The target, an Actinomycetes transcriptional regulator: MIFETYGPILDLEKVISAPHAGLAETVPTIYRLLVEALSREPRVLPAMLAEVLARPHDPALQALRRHFIPRMLAGLGQWLANEMTAGRIRTLPVPLLMQQMIGPVLIHFMTRPATGEIPGLDLPGTEETCAVFAEAFLHAVAVDDVGGRDE

The starting design, a 90-residue minibinder: SEPMTKQEKKDIKNEMKALRNLKKALKKLEDAGGDDEDAEDETIKAAAKLMKARAKIALKAADGDDDDDDEDDEDVANFLFIHFLILLLL

The two are predicted to dock like this:
């Protein structure tokens, strides 16, 4: 099966299932996987977004929402829920956590070709961009002072 | 206005084939009562291929000069992952 053998879907599952990693390692690794997937064919993201927006009720999109998206949510969404239950991530709705994690990367890649043409606006390289987004996400959602709680 | 080129006709024919394949997969899944994992996987793959065919048409319309005809199972998996990311935003 195509999404069970190779590609970023399998790599994401390995990262969020790794027992040795904490948030400070896992989150930057997730961002590297996002960036690698988006970098393979940079024009795919804008084209797909345009099709999704133009045809929101298309049978292909409905099939993906019904049959594919729940499999993906069961992985990443459950991992976020587990981190919240453990007290390592602030308690927030899982869909909003996913949007906070993924949204800035999608906006960056969707706009990067046009932004690169703006005089005087220099974008960081891809690796620095991942680091900036990972740090911003961790700063927003990781719980720093829970582990030393007195009573 | 202008007649379609051979490549435009080919791209539309490929989209129509992908749409037909998706309809067949959806009917197979419906006949199985929605419970057949193989029919579900076939439906996901057919939907991804249709969305890829549409993106190819849209990219050509936007650029006007790039003929990208490569098909690869790894590319379909990556396309599905990107689609997942988009649907989380929408």
């Amino acid at each position: 099966m195509i999404f069970e053998t190779y590609g970023p879907i399998l790599d994401l599952e390995k990262v969020i299932s790794a027992p040795h990693a904490g948030l400070a390692e896992t989150v930057p690794t997730i961002y590297r996987l996002l960036v690698e997937a988006l970098s393979r064919e940079p024009r795919v993201l804008p084209a797909m977004l345009a099709e999704v927006l133009a045809r929101p009720h298309d049978p292909a999109l409905q099939a993906l929402r019904r049959h594919f998206i729940p499999r993906m949510l069961a992985g990443l969404g459950q991992w976020l829920a587990n981190e919240m239950t453990a007290g390592r991530i602030r308690t927030l709705p899982v869909p909003l956590l996913m949007q906070q994690m993924i949204g800035p990367v999608l906006i960056h890649f969707m706009t990067r070709p046009a932004t690169g043409e703006i005089p005087g606006l220099d974008l960081p390289g891809t690796e620095e961009t991942c680091a900036v987004f990972a740090e911003a996400f961790l700063h927003a959602v990781a719980v720093d002072d829970v582990g030393g709680r007195d009573e | 206005s202008e007649p379609m080129t051979k490549q435009e006709k080919k791209d539309i024919k490929n989209e129509m084939k992908a749409l037909r394949n998706l309809k067949k997969a959806l009917k197979k899944l419906e006949d199985a009562g929605g419970d057949d994992e193989d029919a579900e996987d076939e439906t996901i793959k057919a939907a991804a291929k249709l969305m890829k065919a549409r993106a190819k048409i849209a990219l050509k319309a936007a650029d006007g000069d790039d003929d990208d005809d490569d098909e690869d199972d790894e590319d379909v998996a990556n396309f599905l992952f990107i689609h997942f990311l988009i649907l989380l935003l929408l």

The site is largely helical, with hydrophobic target residues such as Leu34, Met48 and Phe68 alongside charged ones such as Arg40 and Arg71. All structures and binding effects here are predicted rather than measured.

Replacements always belong to the three-helix binder, and the residues they contact to the target. Each mutant is compared with the parent sequence, the best design so far.

## Mutant 1

Problem: Helix 2's Ala47 touches Ala60 and Leu64. In helix 3, Leu80 meets Phe3 and Phe68, and Leu87 meets Arg65 and Ile69. What does A47V/L80F/L87M do?

Solution: It underperforms in silico, with no reliable pose. Added bulk may crowd the interface.

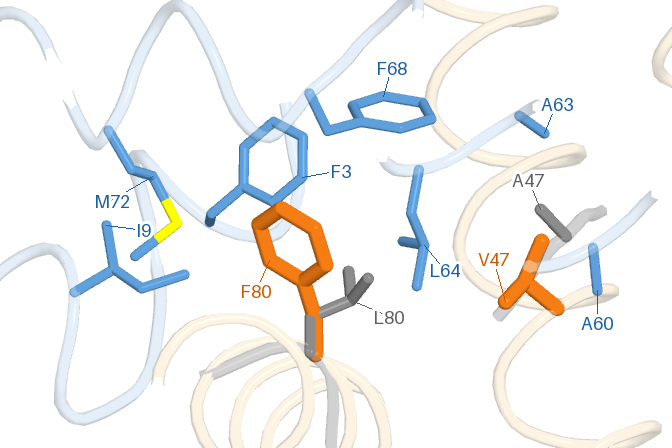
L80F and A47V (old side chains gray, new orange) with target Phe3, Ala60, Leu64 and Phe68 (blue). Only one of the repeated predictions is pictured each time, with dashes for its possible hydrogen bonds; the description keeps to bonds found in a majority of the models.

## Mutant 2

Problem: Helix 3's Ile82 and Ile86 both contact Leu45 and Met48. How does I82L/I86Y fare?

Solution: It roughly ties the parent sequence, which stays. Both positions retain Met48, and the tyrosine hydrogen-bonds to Leu45's backbone, suggesting an accommodating patch.

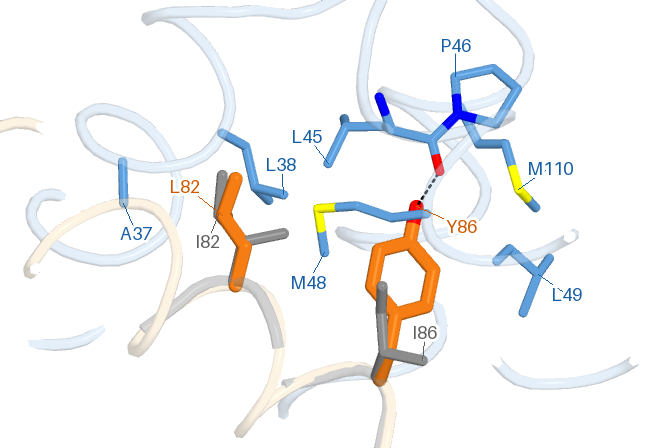
I86Y and I82L with target Leu38, Leu45, Met48 and Leu49.

## Mutant 3

Problem: Helix 2's Ala58 grazes Glu51, while helix 3's Phe79 rests on Val44 and Met48. What follows from A58N/F79M?

Solution: Predicted binding hardly changes, and neither is kept. The asparagine hydrogen-bonds to Glu51, perhaps offsetting the methionine's sparser packing.

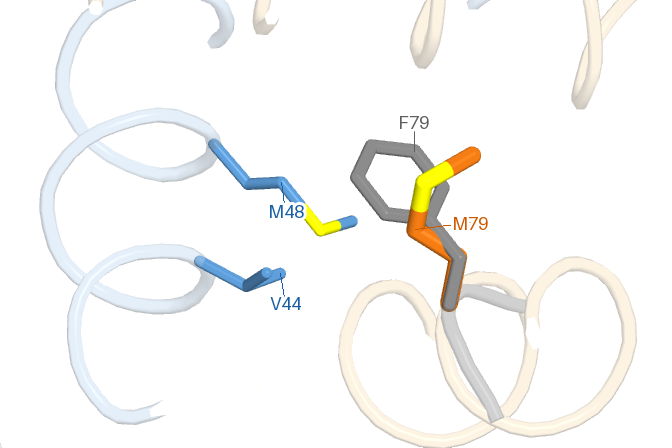
F79M with target Val44 and Met48.

## Mutant 4

Problem: In helix 2, Asp41 forms a salt bridge with Arg71, and Arg54 forms one with Asp58 while near the like-charged target Arg55. What about D41E/R54Y?

Solution: It underperforms badly in silico and cannot be confidently placed. Disrupted charge pairing is a plausible cause.

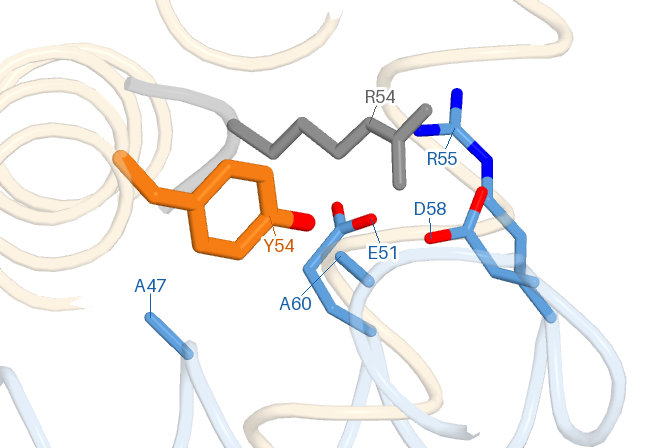
R54Y, overlaid on the parent sequence's pose, with target Glu51, Arg55 and Asp58.

## Mutant 5

Problem: Helix 2's Ile44 touches Phe3, His67 and Phe68, and its Leu59 touches Arg43 and Ala47. Helix 3's Val76 has no steady partner. Where does I44K/L59I/V76T land?

Solution: This mutant underperforms in silico, its pose uncertain. Burying lysine's charge among aromatic rings may be costly.

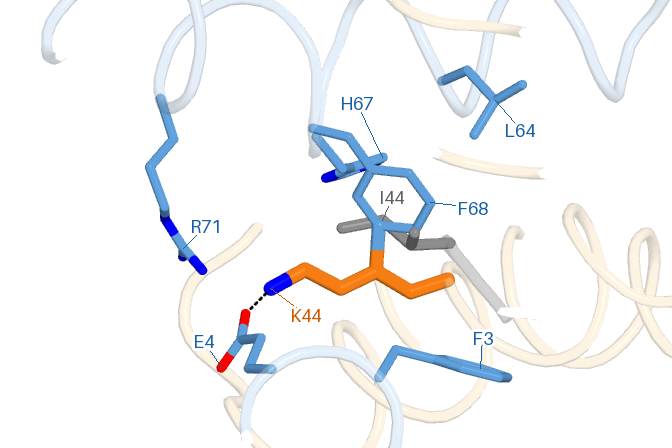
I44K with target Phe3, His67 and Phe68.

## Mutant 6

Problem: Binder Ile44 shares Phe68 with helix 3's Phe84, which also contacts Ile69 and Met72. What does I44Y/F84W bring?

Solution: In silico it underperforms severely, and no trustworthy pose emerges. The larger side chains may not fit.

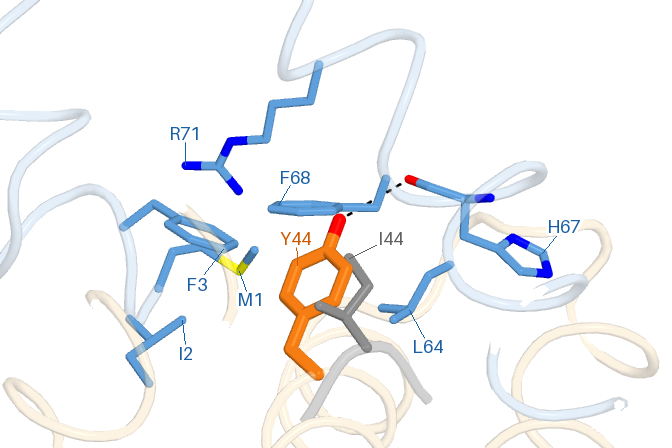
I44Y with target Phe3, His67 and Phe68.

## Mutant 7

Problem: Helix 1's Leu22 lies against Pro59 and Ala60, and helix 3's Leu85 against Leu34, Leu38, Ile102 and Leu106. How does L22F/L85F compare?

Solution: It outperforms in silico and becomes the parent sequence. Binder Phe22 adds Ala63, while Phe85 keeps Leu34 and Ile102 and trades its other contacts for Leu76. Either ring, or both, may fill hydrophobic space better.

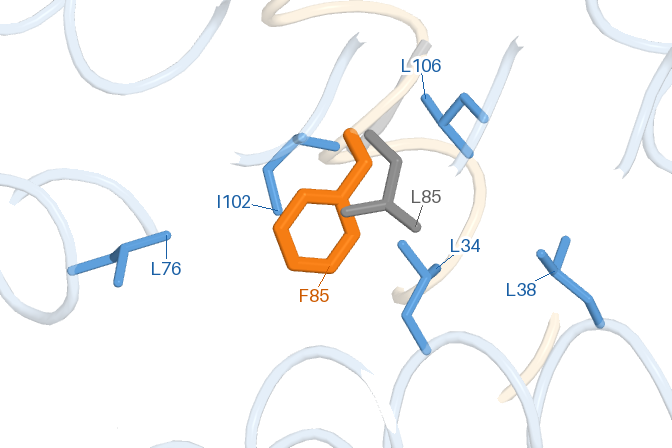
L85F with target Leu34, Leu76 and Ile102.

## Mutant 8

Problem: In helix 3, His83 touches Met48, Leu61 and Leu64, and Ile86 touches Leu45, Met48, Leu49 and Val52. What happens with H83L/I86V?

Solution: The pair outperforms in silico and is carried forward. The leucine retains Met48 and Leu64, the valine Met48 and Leu49. These reduced contacts do not explain the gain.

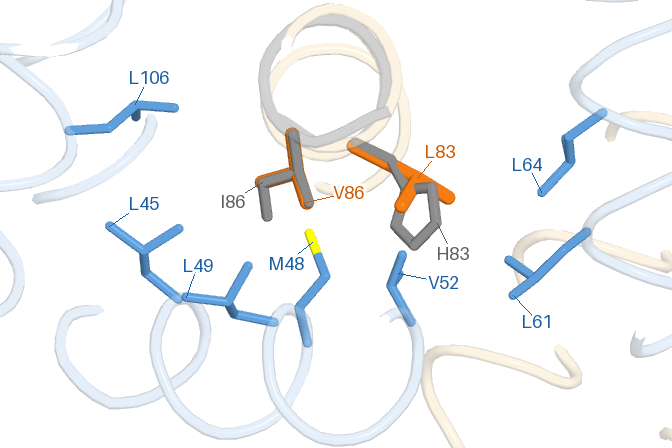
I86V and H83L with target Met48, Leu49 and Leu64.

## Mutant 9

Problem: Binder Phe22 covers Pro59, Ala60 and Ala63, while Ile44 sits against His67 and Phe68. What comes of F22Y/I44R?

Solution: It underperforms by a wide margin in silico. The tyrosine hydrogen-bonds to Pro59's backbone but loses Ala63, and the arginine loses His67. A long, charged side chain probably replaces isoleucine's compact surface poorly.

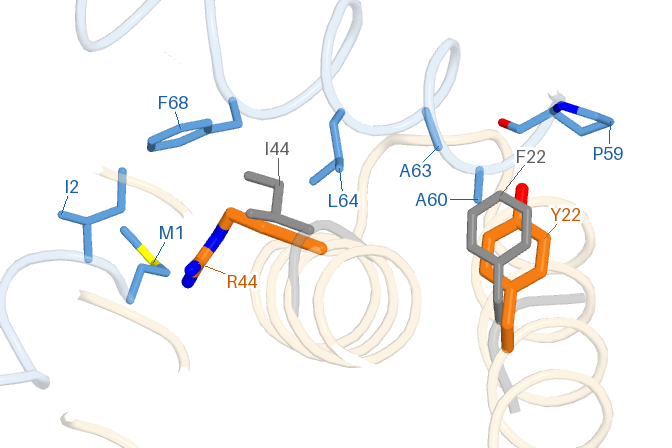
I44R and F22Y with target Pro59, Ala60 and Phe68.

## Mutant 10

Problem: Asp65, in a binder loop, lacks a lasting contact, and binder Leu83 touches Met48 and Leu64. What is the effect of D65N/L83Q?

Solution: The prediction is about level, so the parent sequence stands. The asparagine remains unengaged and the glutamine keeps both contacts, suggesting that position 83 need not be hydrophobic.

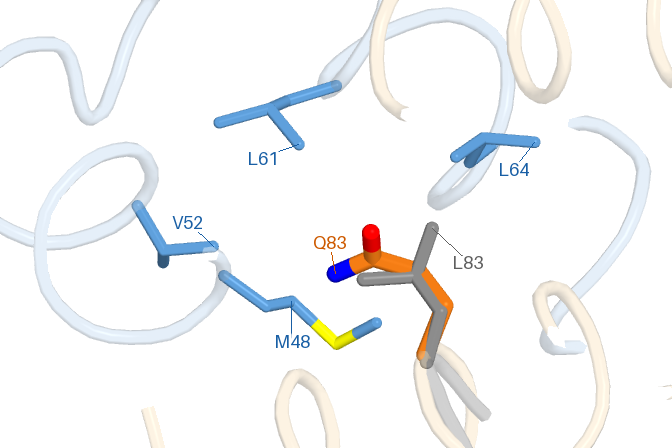
L83Q with target Met48 and Leu64.

## Mutant 11

Problem: In helix 2, Ile44 contacts His67 and Phe68, and Lys52 pairs with Glu41. How does I44H/K52Y do?

Solution: It greatly underperforms in silico. The histidine hydrogen-bonds to Phe68's backbone and the tyrosine to Glu41, but these bonds may not repay burying a polar ring and losing a salt bridge.

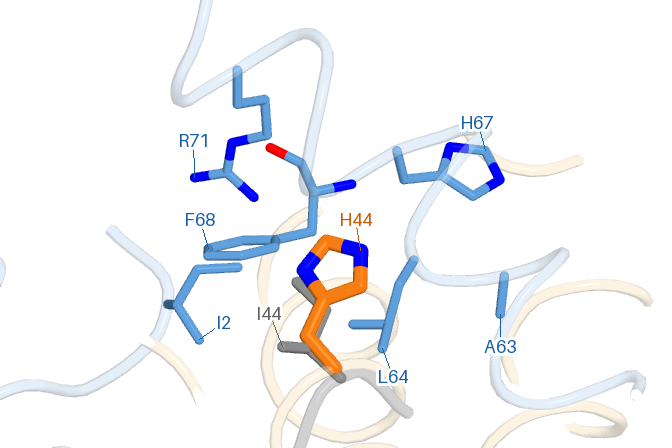
I44H with target Leu64, His67 and Phe68.

## Mutant 12

Problem: Helix 2's Glu37 touches Met1. Binder Phe84 nestles among Phe68, Ile69, Met72, Leu73 and Leu76, and Val86 meets Met48 and Leu49. What about E37Q/F84Y/V86A?

Solution: The trio underperforms in silico. The tyrosine loses Leu73 and Leu76, while the glutamine and alanine only brush the target. A hydroxyl probably suits this oily pocket poorly, and alanine may be too small.

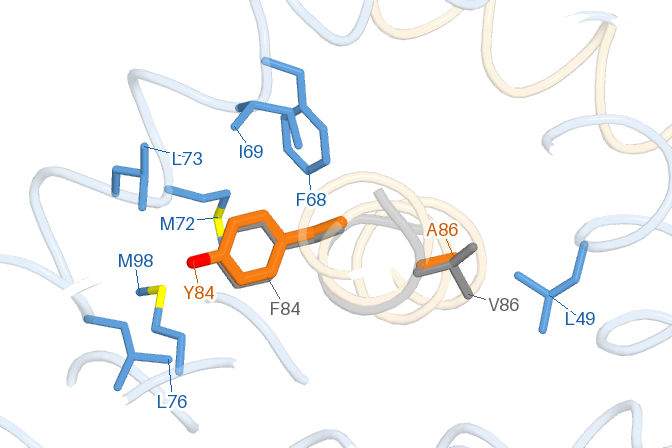
F84Y and V86A with target Leu49, Phe68, Leu73 and Leu76.

## Mutant 13

Problem: In helix 3, Asn78 hydrogen-bonds to Ala37's backbone, and Phe85 contacts Leu34, Leu76 and Ile102. Where does N78Y/F85A land?

Solution: In silico, it underperforms. The tyrosine gains packing and a hydrogen bond to Glu36 but loses the backbone bond, and the alanine touches only Leu106. Vacating the phenylalanine's pocket may outweigh the gains.

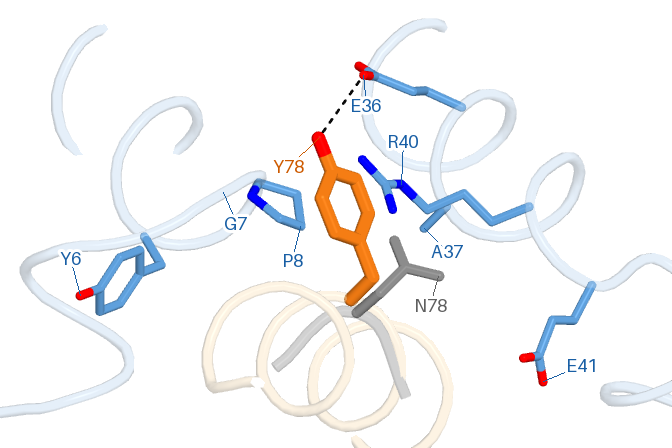
N78Y with target Pro8, Glu36, Ala37 and Arg40.

## Mutant 14

Problem: Helix 2's Glu40 hydrogen-bonds to His67 and pairs with Arg71, and its Leu59 meets Arg43 and Ala47. Helix 3's Ala77 touches Tyr6. What does E40I/L59I/A77P do?

Solution: It roughly matches the parent sequence in silico and is set aside. Binder Ile40 still touches His67, Ile59 adds a backbone hydrogen bond with Arg43, and Pro77 skims the target. Binder Glu37 takes over the Arg71 salt bridge, possibly compensating.

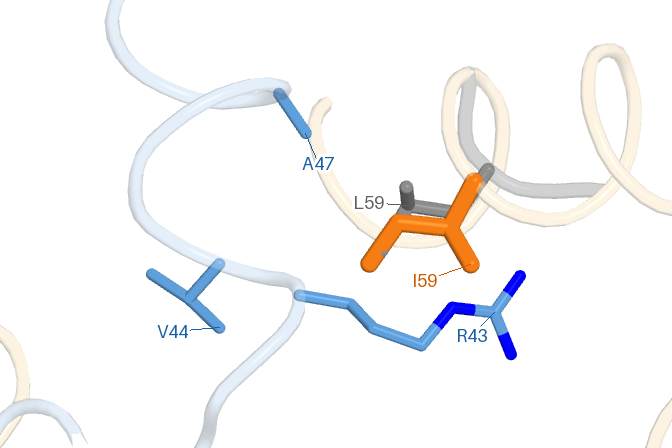
L59I with target Arg43, Val44 and Ala47.

## Mutant 15

Problem: In helix 2, Glu40 engages His67 and Arg71, and Lys45 touches Ile2. The binder's terminal Leu90 contacts Leu49, Val52 and Leu53. How does E40K/K45I/L90F fare?

Solution: It outperforms in silico, and all three replacements enter the parent sequence. The lysine keeps His67, the isoleucine meets Phe3, and the phenylalanine retains only Leu49, while binder Glu37 pairs with Arg71. Hydrophobic packing on Phe3 may help, though no replacement is tested alone.

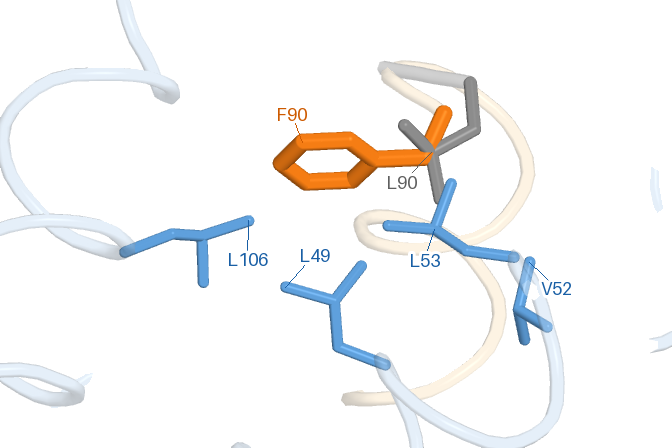
L90F with target Leu49, Val52 and Leu53.

## Mutant 16

Problem: Binder Ala47 faces Ala60 and Leu64, and helix 3's Asp75 pairs with Arg40. What follows from A47Y/D75Y?

Solution: This mutant underperforms heavily in silico. Binder Tyr75 exchanges the salt bridge for contact with Glu41 and Val44. Binder Tyr47 keeps the alanine's partners, but Phe22 loses Pro59 and Ala63, and Ile44 loses His67, as though the ring wedges the surfaces apart.

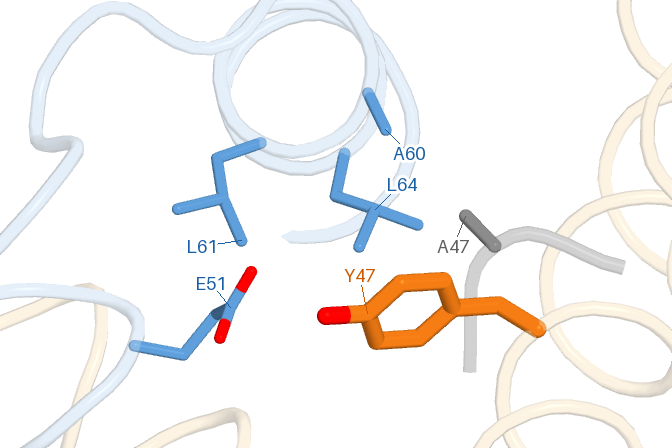
A47Y with target Ala60, Leu61 and Leu64.

## Mutant 17

Problem: Binder Asp41 touches Met1 and pairs with Arg71, while loop residue Asp67 has no regular partner. What happens with D41S/D67I?

Solution: It underperforms the parent sequence in silico. The isoleucine stays unengaged, and the serine offers Arg71 only a hydrogen bond, probably a poor substitute for the salt bridge.

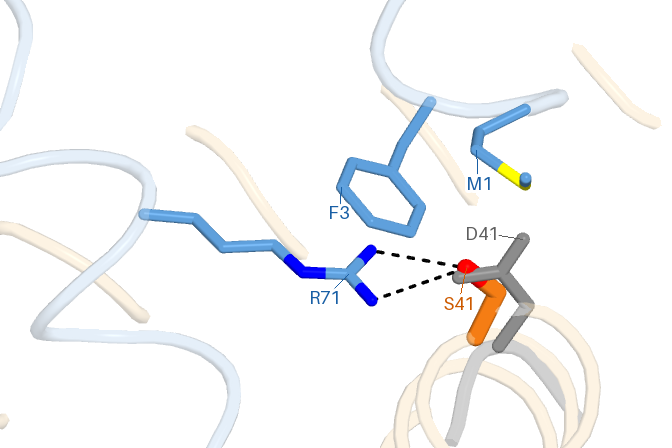
D41S with target Met1, Phe3 and Arg71.

## The resulting design

Mutant 15 is the overall best, carrying L22F/E40K/K45I/H83L/L85F/I86V/L90F, and it far outperforms the start in silico, with a confidently predicted interface.

Its sequence: SEPMTKQEKKDIKNEMKALRNFKKALKKLEDAGGDDEDAKDETIIAAAKLMKARAKIALKAADGDDDDDDEDDEDVANFLFILFFVLLLF

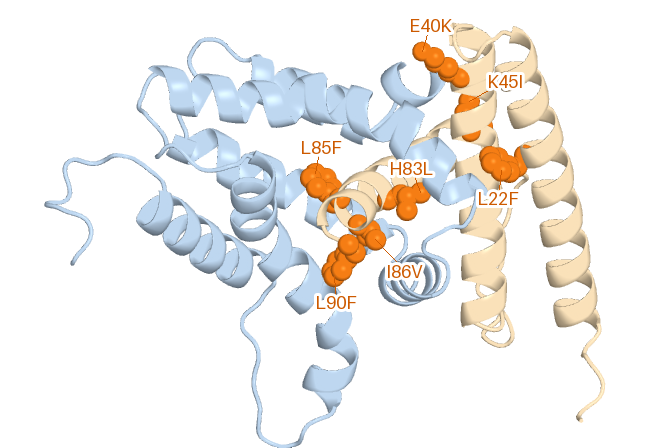
The final complex, with the target pale blue, the binder pale orange and the replaced side chains as orange spheres.

What does this target want? The predictions favor a hydrophobic face on binder helix 3, with phenylalanines at 81, 84 and 85 and aliphatic side chains at 80, 82, 86 and 87. Position 83 accepts leucine or glutamine. On the other binder helices, they favor Phe22, isoleucines at 44 and 45, and a small residue at 47. Around this core, binder Asp41, Lys52, Arg54 and Asp75 complement target Arg71, Glu41, Asp58 and Arg40, respectively.

Because replacements come in groups, individual preferences remain inferences. Still, the predictions argue against charged residues or polar rings at binder position 44, bulk at 47, tyrosine or tryptophan at 84, alanine at 85 or 86, and trading those salt bridges for neutral contacts.